Side-chain swaps in an antibody Fv against a DUF3006 protein

The target is a DUF3006 domain-containing protein from Halanaerobium.

Target sequence: MLVTVDKIEKGIAKLLIRPAEKESFTIPVQELPEKVIEGSILKLKFEQAAAEKNSAEKRVSSLLDRLQNKSKQ

Starting Fv, numbered sequentially along each chain: VH: QVQLKESGPGLVQPSQTLSLTCTVSGFSLTDYHVNWVRQATGRGLEWMGGVKDDGSTVYNSALKSRLTITRDTSKSQVFLKMHSLQSEDTATYYCARQPKAAKPKIPVLKAWGQGTTVTVSS VL: DIQMTQSPASLSASLGETVTIECRASEDIKGFLAWYQQKPGKSPQLLIYNADLLMTGVPSRFSGSGSGTQYSLKINSLQSEDVASYFCQHAYNDKMTFGGGTKLELK

All structures and effects on binding here are computed rather than measured, and may be mistaken.

The first variant changes VL tyrosine 49 to methionine and ranks far below the starting design, which is our reference. VL Tyr49, a framework residue, lies against target Ile37 and hydrogen-bonds to target Ser40 and the backbone of Lys35. With methionine, the complex has no reliable predicted arrangement. Methionine is hydrophobic but lacks the flat ring and the hydroxyl, and losing both probably explains the drop.

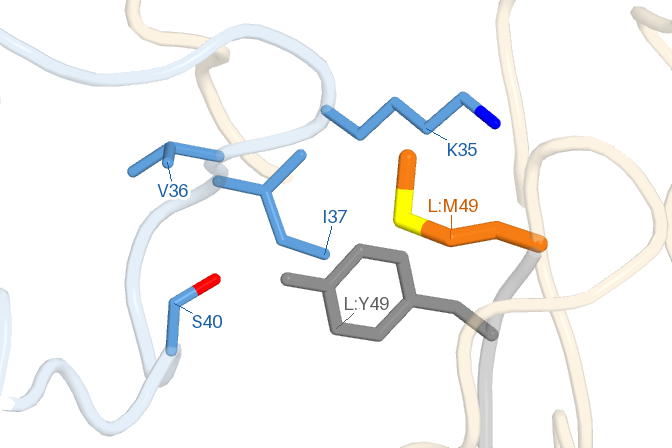
VL tyrosine 49 to methionine near target Lys35, Val36, Ile37 and Ser40, with the old side chain gray, the new one orange and the target's residues blue. Only one of the repeated predictions is pictured each time, with dashes for its possible hydrogen bonds; the text goes by what most predictions agree on, which may be fewer bonds.

Swapping VH alanine 101 to isoleucine, in CDR-H3, is expected to hurt badly. The alanine only grazes target Ile8, Val36 and Ile37. Those hydrophobic neighbors might seem to invite a larger side chain, yet the binding mode becomes uncertain. There may be too little room for a branched residue.

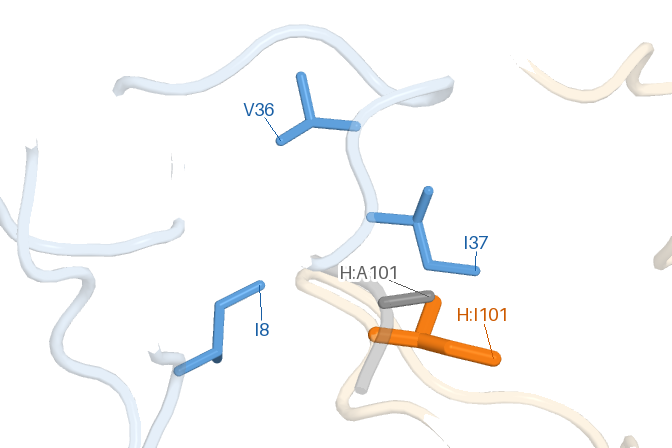
VH alanine 101 to isoleucine, with target Ile8, Val36 and Ile37.

Further along CDR-H3, VH isoleucine 106 to asparagine ranks lower than the reference. The isoleucine rests on target Lys35 and Ile37, and the variant has no dependable placement. A polar amide is likely a poor partner for Ile37 and the hydrocarbon stretch of a lysine.

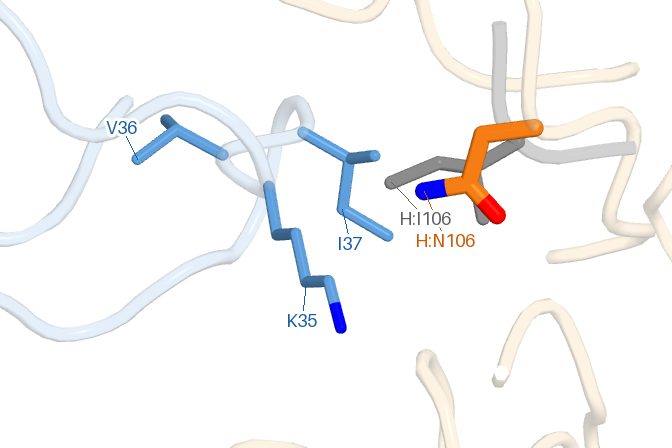
VH isoleucine 106 to asparagine, with target Lys35, Val36 and Ile37.

In CDR-L2, VL asparagine 50 to proline is predicted to be deleterious. The asparagine sits against target Lys35, while the proline version cannot be positioned with confidence. Proline restricts the backbone and removes its NH, which could disturb both this contact and neighboring VL Tyr49.

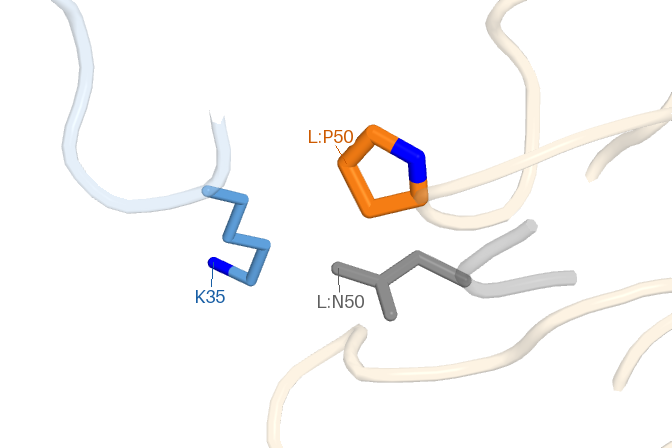
VL asparagine 50 to proline, beside target Lys35.

VL methionine 55 to histidine, also in CDR-L2, ranks much lower. Methionine covers target Ile37 and Gly39, and with histidine the docking is unresolved. A flexible, nonpolar chain can mold itself to such a surface, as a rigid, polar ring probably cannot.

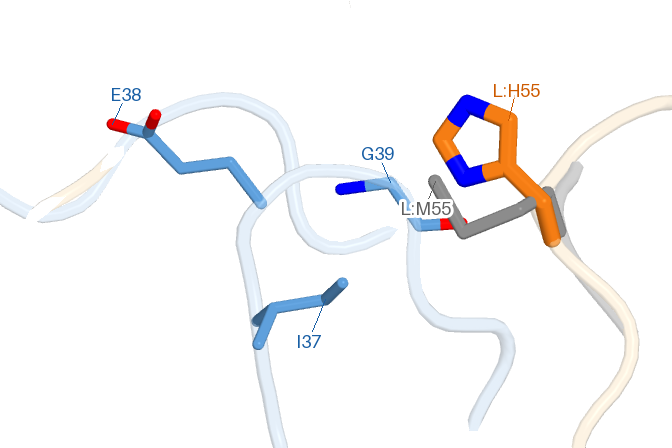
VL methionine 55 to histidine, overlaid on the earlier design's pose, with target Ile37, Glu38 and Gly39.

Changing VH valine 108 to leucine in CDR-H3 is expected to hurt. Valine makes only glancing contact with target Ile37, and the variant yields no trustworthy complex. So faint a contact does not explain the result, though the loop's own shape may depend on this residue.

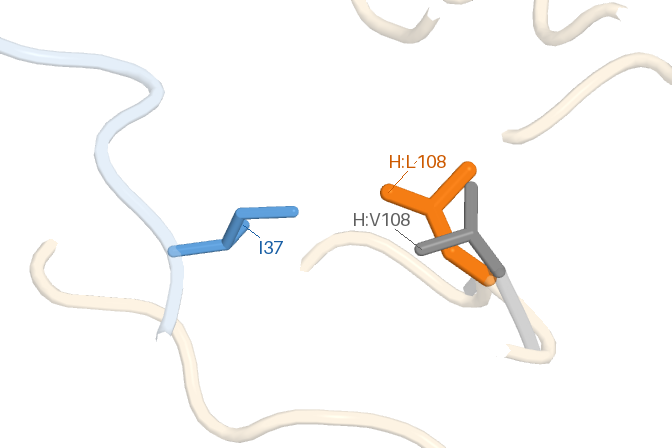
VH valine 108 to leucine, beside target Ile37.

Pairing VH isoleucine 106 to aspartate with VL tyrosine 49 to leucine is predicted to be strongly deleterious. Both original residues touch target Lys35 and Ile37, and no clear binding mode remains. Aspartate brings a charge to a hydrophobic contact, and leucine cannot make the tyrosine's side-chain hydrogen bonds. Either could be responsible.

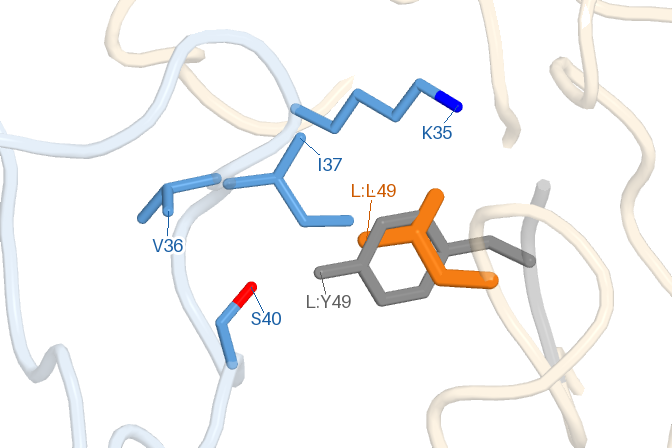
VL tyrosine 49 to leucine, with target Lys35, Val36, Ile37 and Ser40.

With VH lysine 103 to asparagine, in CDR-H3, the design ranks lower. The lysine's backbone hydrogen-bonds to the backbone of target Lys35. Asparagine could in principle do the same, so that bond does not account for the variant's uncertain placement. The lysine's length or charge may matter.

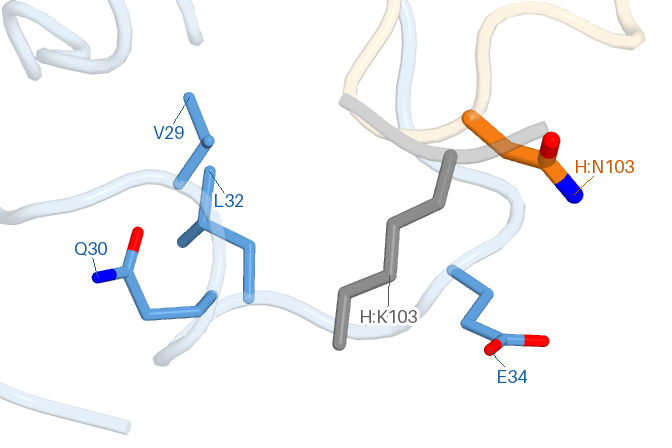
VH lysine 103 to asparagine, with target Val29, Gln30, Leu32 and Glu34.

VL tyrosine 49 to asparagine is expected to hurt severely, and again the complex is poorly defined. Asparagine can form hydrogen bonds, but is probably too short to cover target Ile37 while reaching Ser40 and the Lys35 backbone. Together with the methionine result, this suggests that the site needs the tyrosine's shape as well as its polarity.

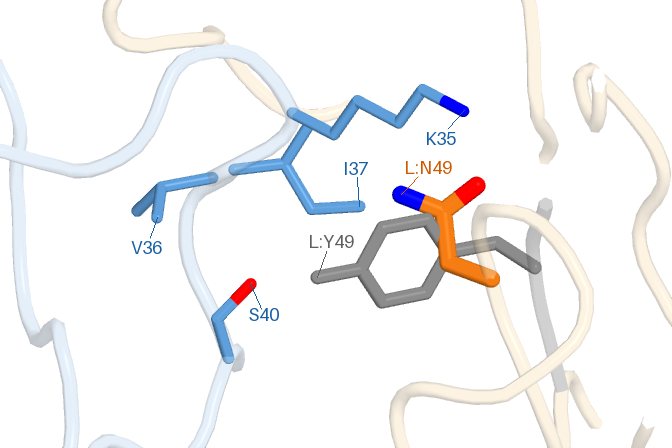
VL tyrosine 49 to asparagine, with target Lys35, Val36, Ile37 and Ser40.

VH lysine 110 to arginine, in CDR-H3, is predicted to be beneficial. Lysine leans on target Glu38 and Gly39, whereas arginine hydrogen-bonds to the Glu38 backbone. Its broad guanidinium group keeps the positive charge and offers more donors, which plausibly enables that bond. A like-charge approach between VH Asp31 and target Glu9 also disappears. This variant becomes the reference.

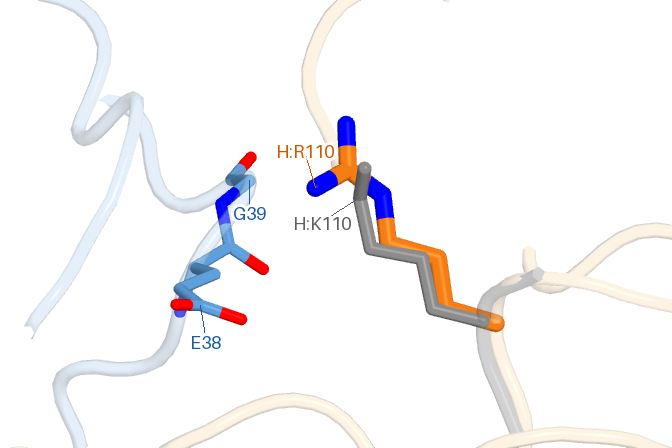
VH lysine 110 to arginine, with target Glu38 and Gly39.

Next, VH proline 99 to alanine in CDR-H3 ranks far lower than the reference. Proline sits against target Ile37, but alanine only brushes Ile37 and Glu38. VH Arg110 gains packing against target Glu38, yet VH Lys103 loses its backbone bond to target Lys35, and VH Asp31 is again close to target Glu9. These scattered changes suggest that the proline both supplies a contact and holds the loop in shape.

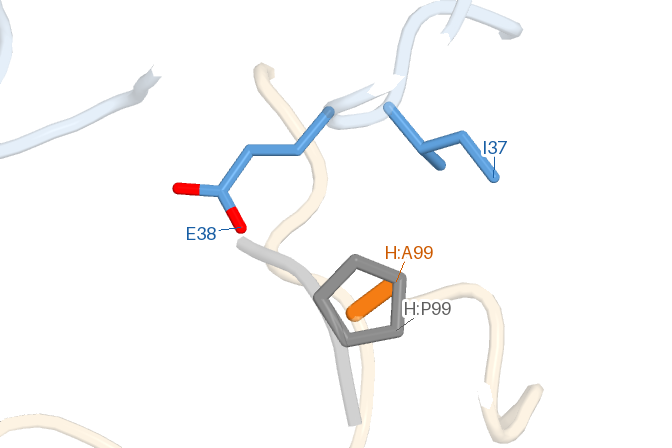
VH proline 99 to alanine, with target Ile37 and Glu38 and the old binder overlaid on the new pose.

Together, VH alanine 101 to serine and VL tyrosine 92 to leucine are expected to help. Serine, like alanine, only skims target Ile8, Val36 and Ile37, and VL position 92 in CDR-L3 has no consistent target contact with either residue. The new contact is elsewhere, between VH Pro104 and target Lys35. A subtle loop adjustment is possible, but neither swap can be credited alone. Both enter the reference.

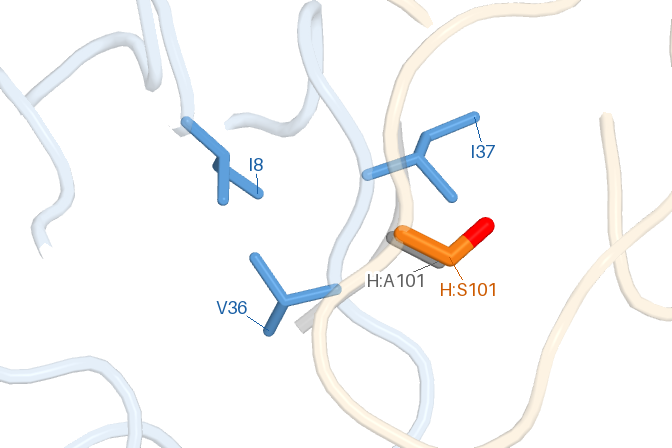
VH alanine 101 to serine, with target Ile8, Val36 and Ile37.

Combining VH tyrosine 32 to phenylalanine with VH lysine 103 to leucine ranks much lower. VH Tyr32, in CDR-H1, rests against target Glu38 and hydrogen-bonds to it, while VH Lys103 makes its backbone bond to target Lys35. The variant has no credible docked structure. Phenylalanine lacks the hydroxyl and leucine the charge, and their effects cannot be separated here.

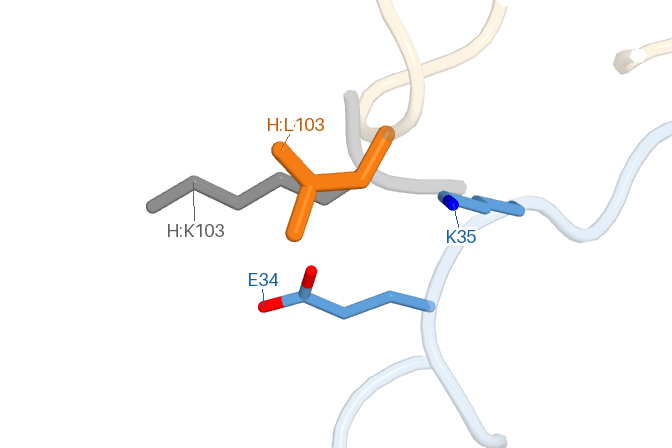
VH lysine 103 to leucine, overlaid on the earlier design's pose, with target Glu34 and Lys35.

The swap of VH arginine 110 to lysine is predicted to be highly deleterious. Arginine hydrogen-bonds to the backbone of target Glu38, and with lysine the placement is now uncertain. Arginine has ranked higher in both directions of this swap, so positive charge alone seems insufficient.

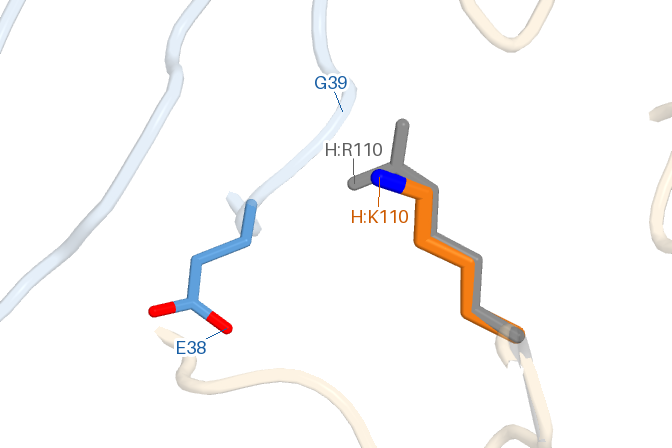
VH arginine 110 to lysine, with target Glu38 and Gly39.

VH serine 101 to aspartate is expected to hurt a great deal. Where serine lightly touches target Ile8, Val36 and Ile37, aspartate presses against Ile37. The closer contact probably comes at the cost of placing a charge among hydrophobic groups. Taken with the isoleucine result, this points to a site for small, uncharged residues.

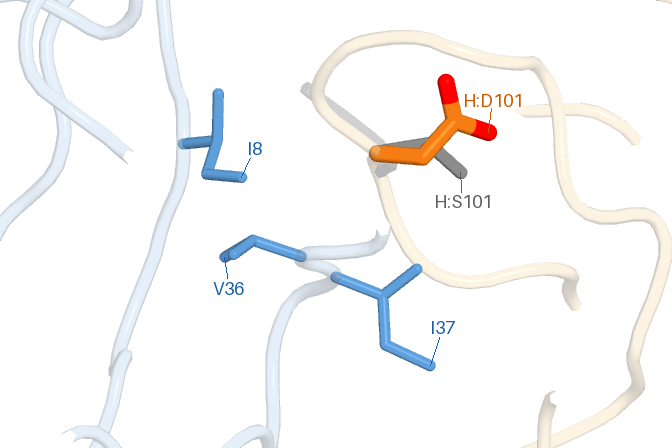
VH serine 101 to aspartate, with target Ile8, Val36 and Ile37.

VH alanine 102 to methionine, in CDR-H3, ranks lower. Both residues touch target Val36 and share a backbone hydrogen bond with it, and methionine also reaches target Val29 and Leu32. VH Ser101 settles against target Ile37, but VH Pro104 loses its contact with target Lys35. The larger side chain may displace the loop, so added contacts need not mean stronger predicted binding.

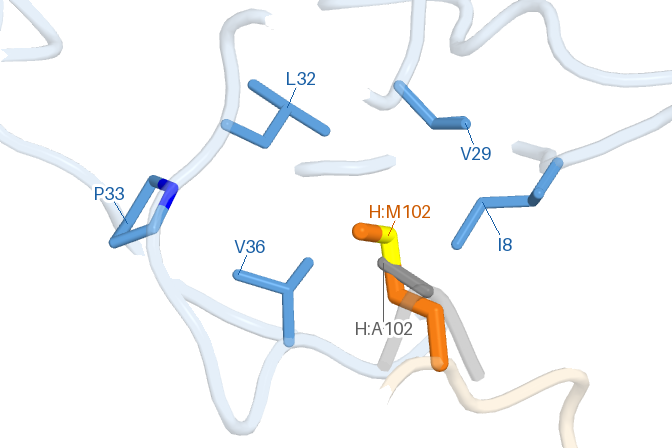
VH alanine 102 to methionine, with target Ile8, Val29, Leu32, Pro33 and Val36.

Changing VH proline 104 to isoleucine, in CDR-H3, is predicted to be beneficial. Proline lies against target Lys35, whereas isoleucine only grazes Glu34 and Lys35. Next door, VH Lys103 gives up its backbone bond to target Lys35, rests against target Gln30, and hydrogen-bonds to the backbones of Gln30 and Leu32. Removing the proline's constraint probably lets the lysine reach these partners. The swap is kept.

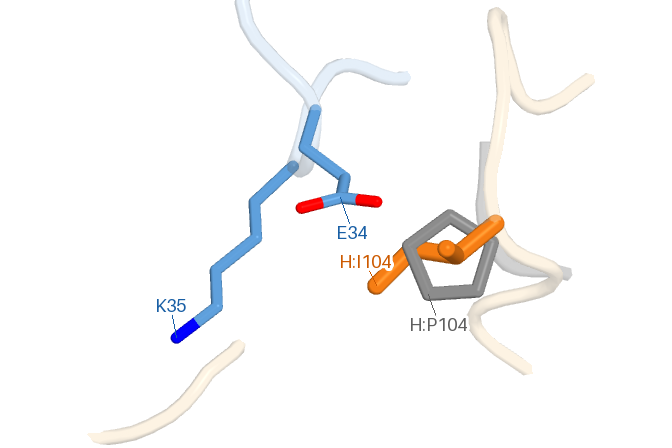
VH proline 104 to isoleucine, with target Glu34 and Lys35.

This variant is the best overall. It ranks far above the starting design and has a confidently predicted interface. It carries VH alanine 101 to serine, VH proline 104 to isoleucine, VH lysine 110 to arginine and VL tyrosine 92 to leucine.

Final Fv: VH: QVQLKESGPGLVQPSQTLSLTCTVSGFSLTDYHVNWVRQATGRGLEWMGGVKDDGSTVYNSALKSRLTITRDTSKSQVFLKMHSLQSEDTATYYCARQPKSAKIKIPVLRAWGQGTTVTVSS VL: DIQMTQSPASLSASLGETVTIECRASEDIKGFLAWYQQKPGKSPQLLIYNADLLMTGVPSRFSGSGSGTQYSLKINSLQSEDVASYFCQHALNDKMTFGGGTKLELK

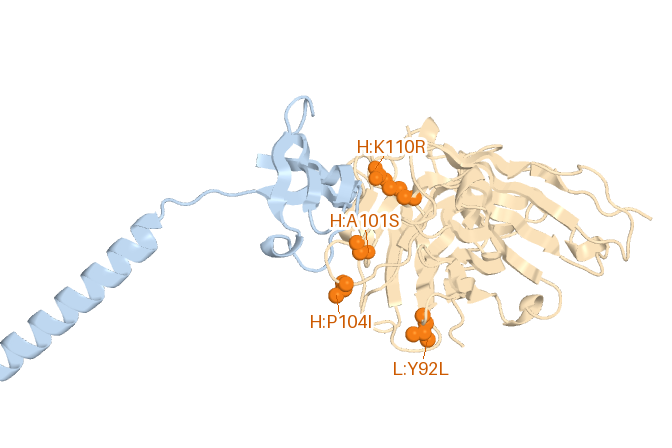
The whole final complex, with the target pale blue, the binder pale orange and side chains that differ from the start as orange spheres.

The predictions favor a binder that grips the target from Lys35 to Ser40. Around target Ile37 they favor well-fitted hydrophobic surfaces: VH Pro99, VH Ile106, VL Met55 and VL Tyr49, which also supplies hydrogen bonds. VL Asn50 helps cover target Lys35. Target Glu38 is met by donors and positive charge, with a hydrogen bond from VH Tyr32, a salt bridge from VH Arg97 and a bond to its backbone from VH Arg110. VH Lys100 bonds to target Glu38 through its own backbone, and VL Thr56 bonds to target Arg18 and Gly39, though neither these two nor VH Arg97 is varied here.

Within CDR-H3, the predictions favor small, uncharged residues at VH 101 and 102, lysine at VH 103, isoleucine over proline at VH 104 and valine over leucine at VH 108. They argue against extra bulk at VH 101 and 102, charged or polar replacements for the hydrophobic residues around target Ile37, proline at VL 50, and giving up VL Tyr49, VH Pro99 or VH Arg110.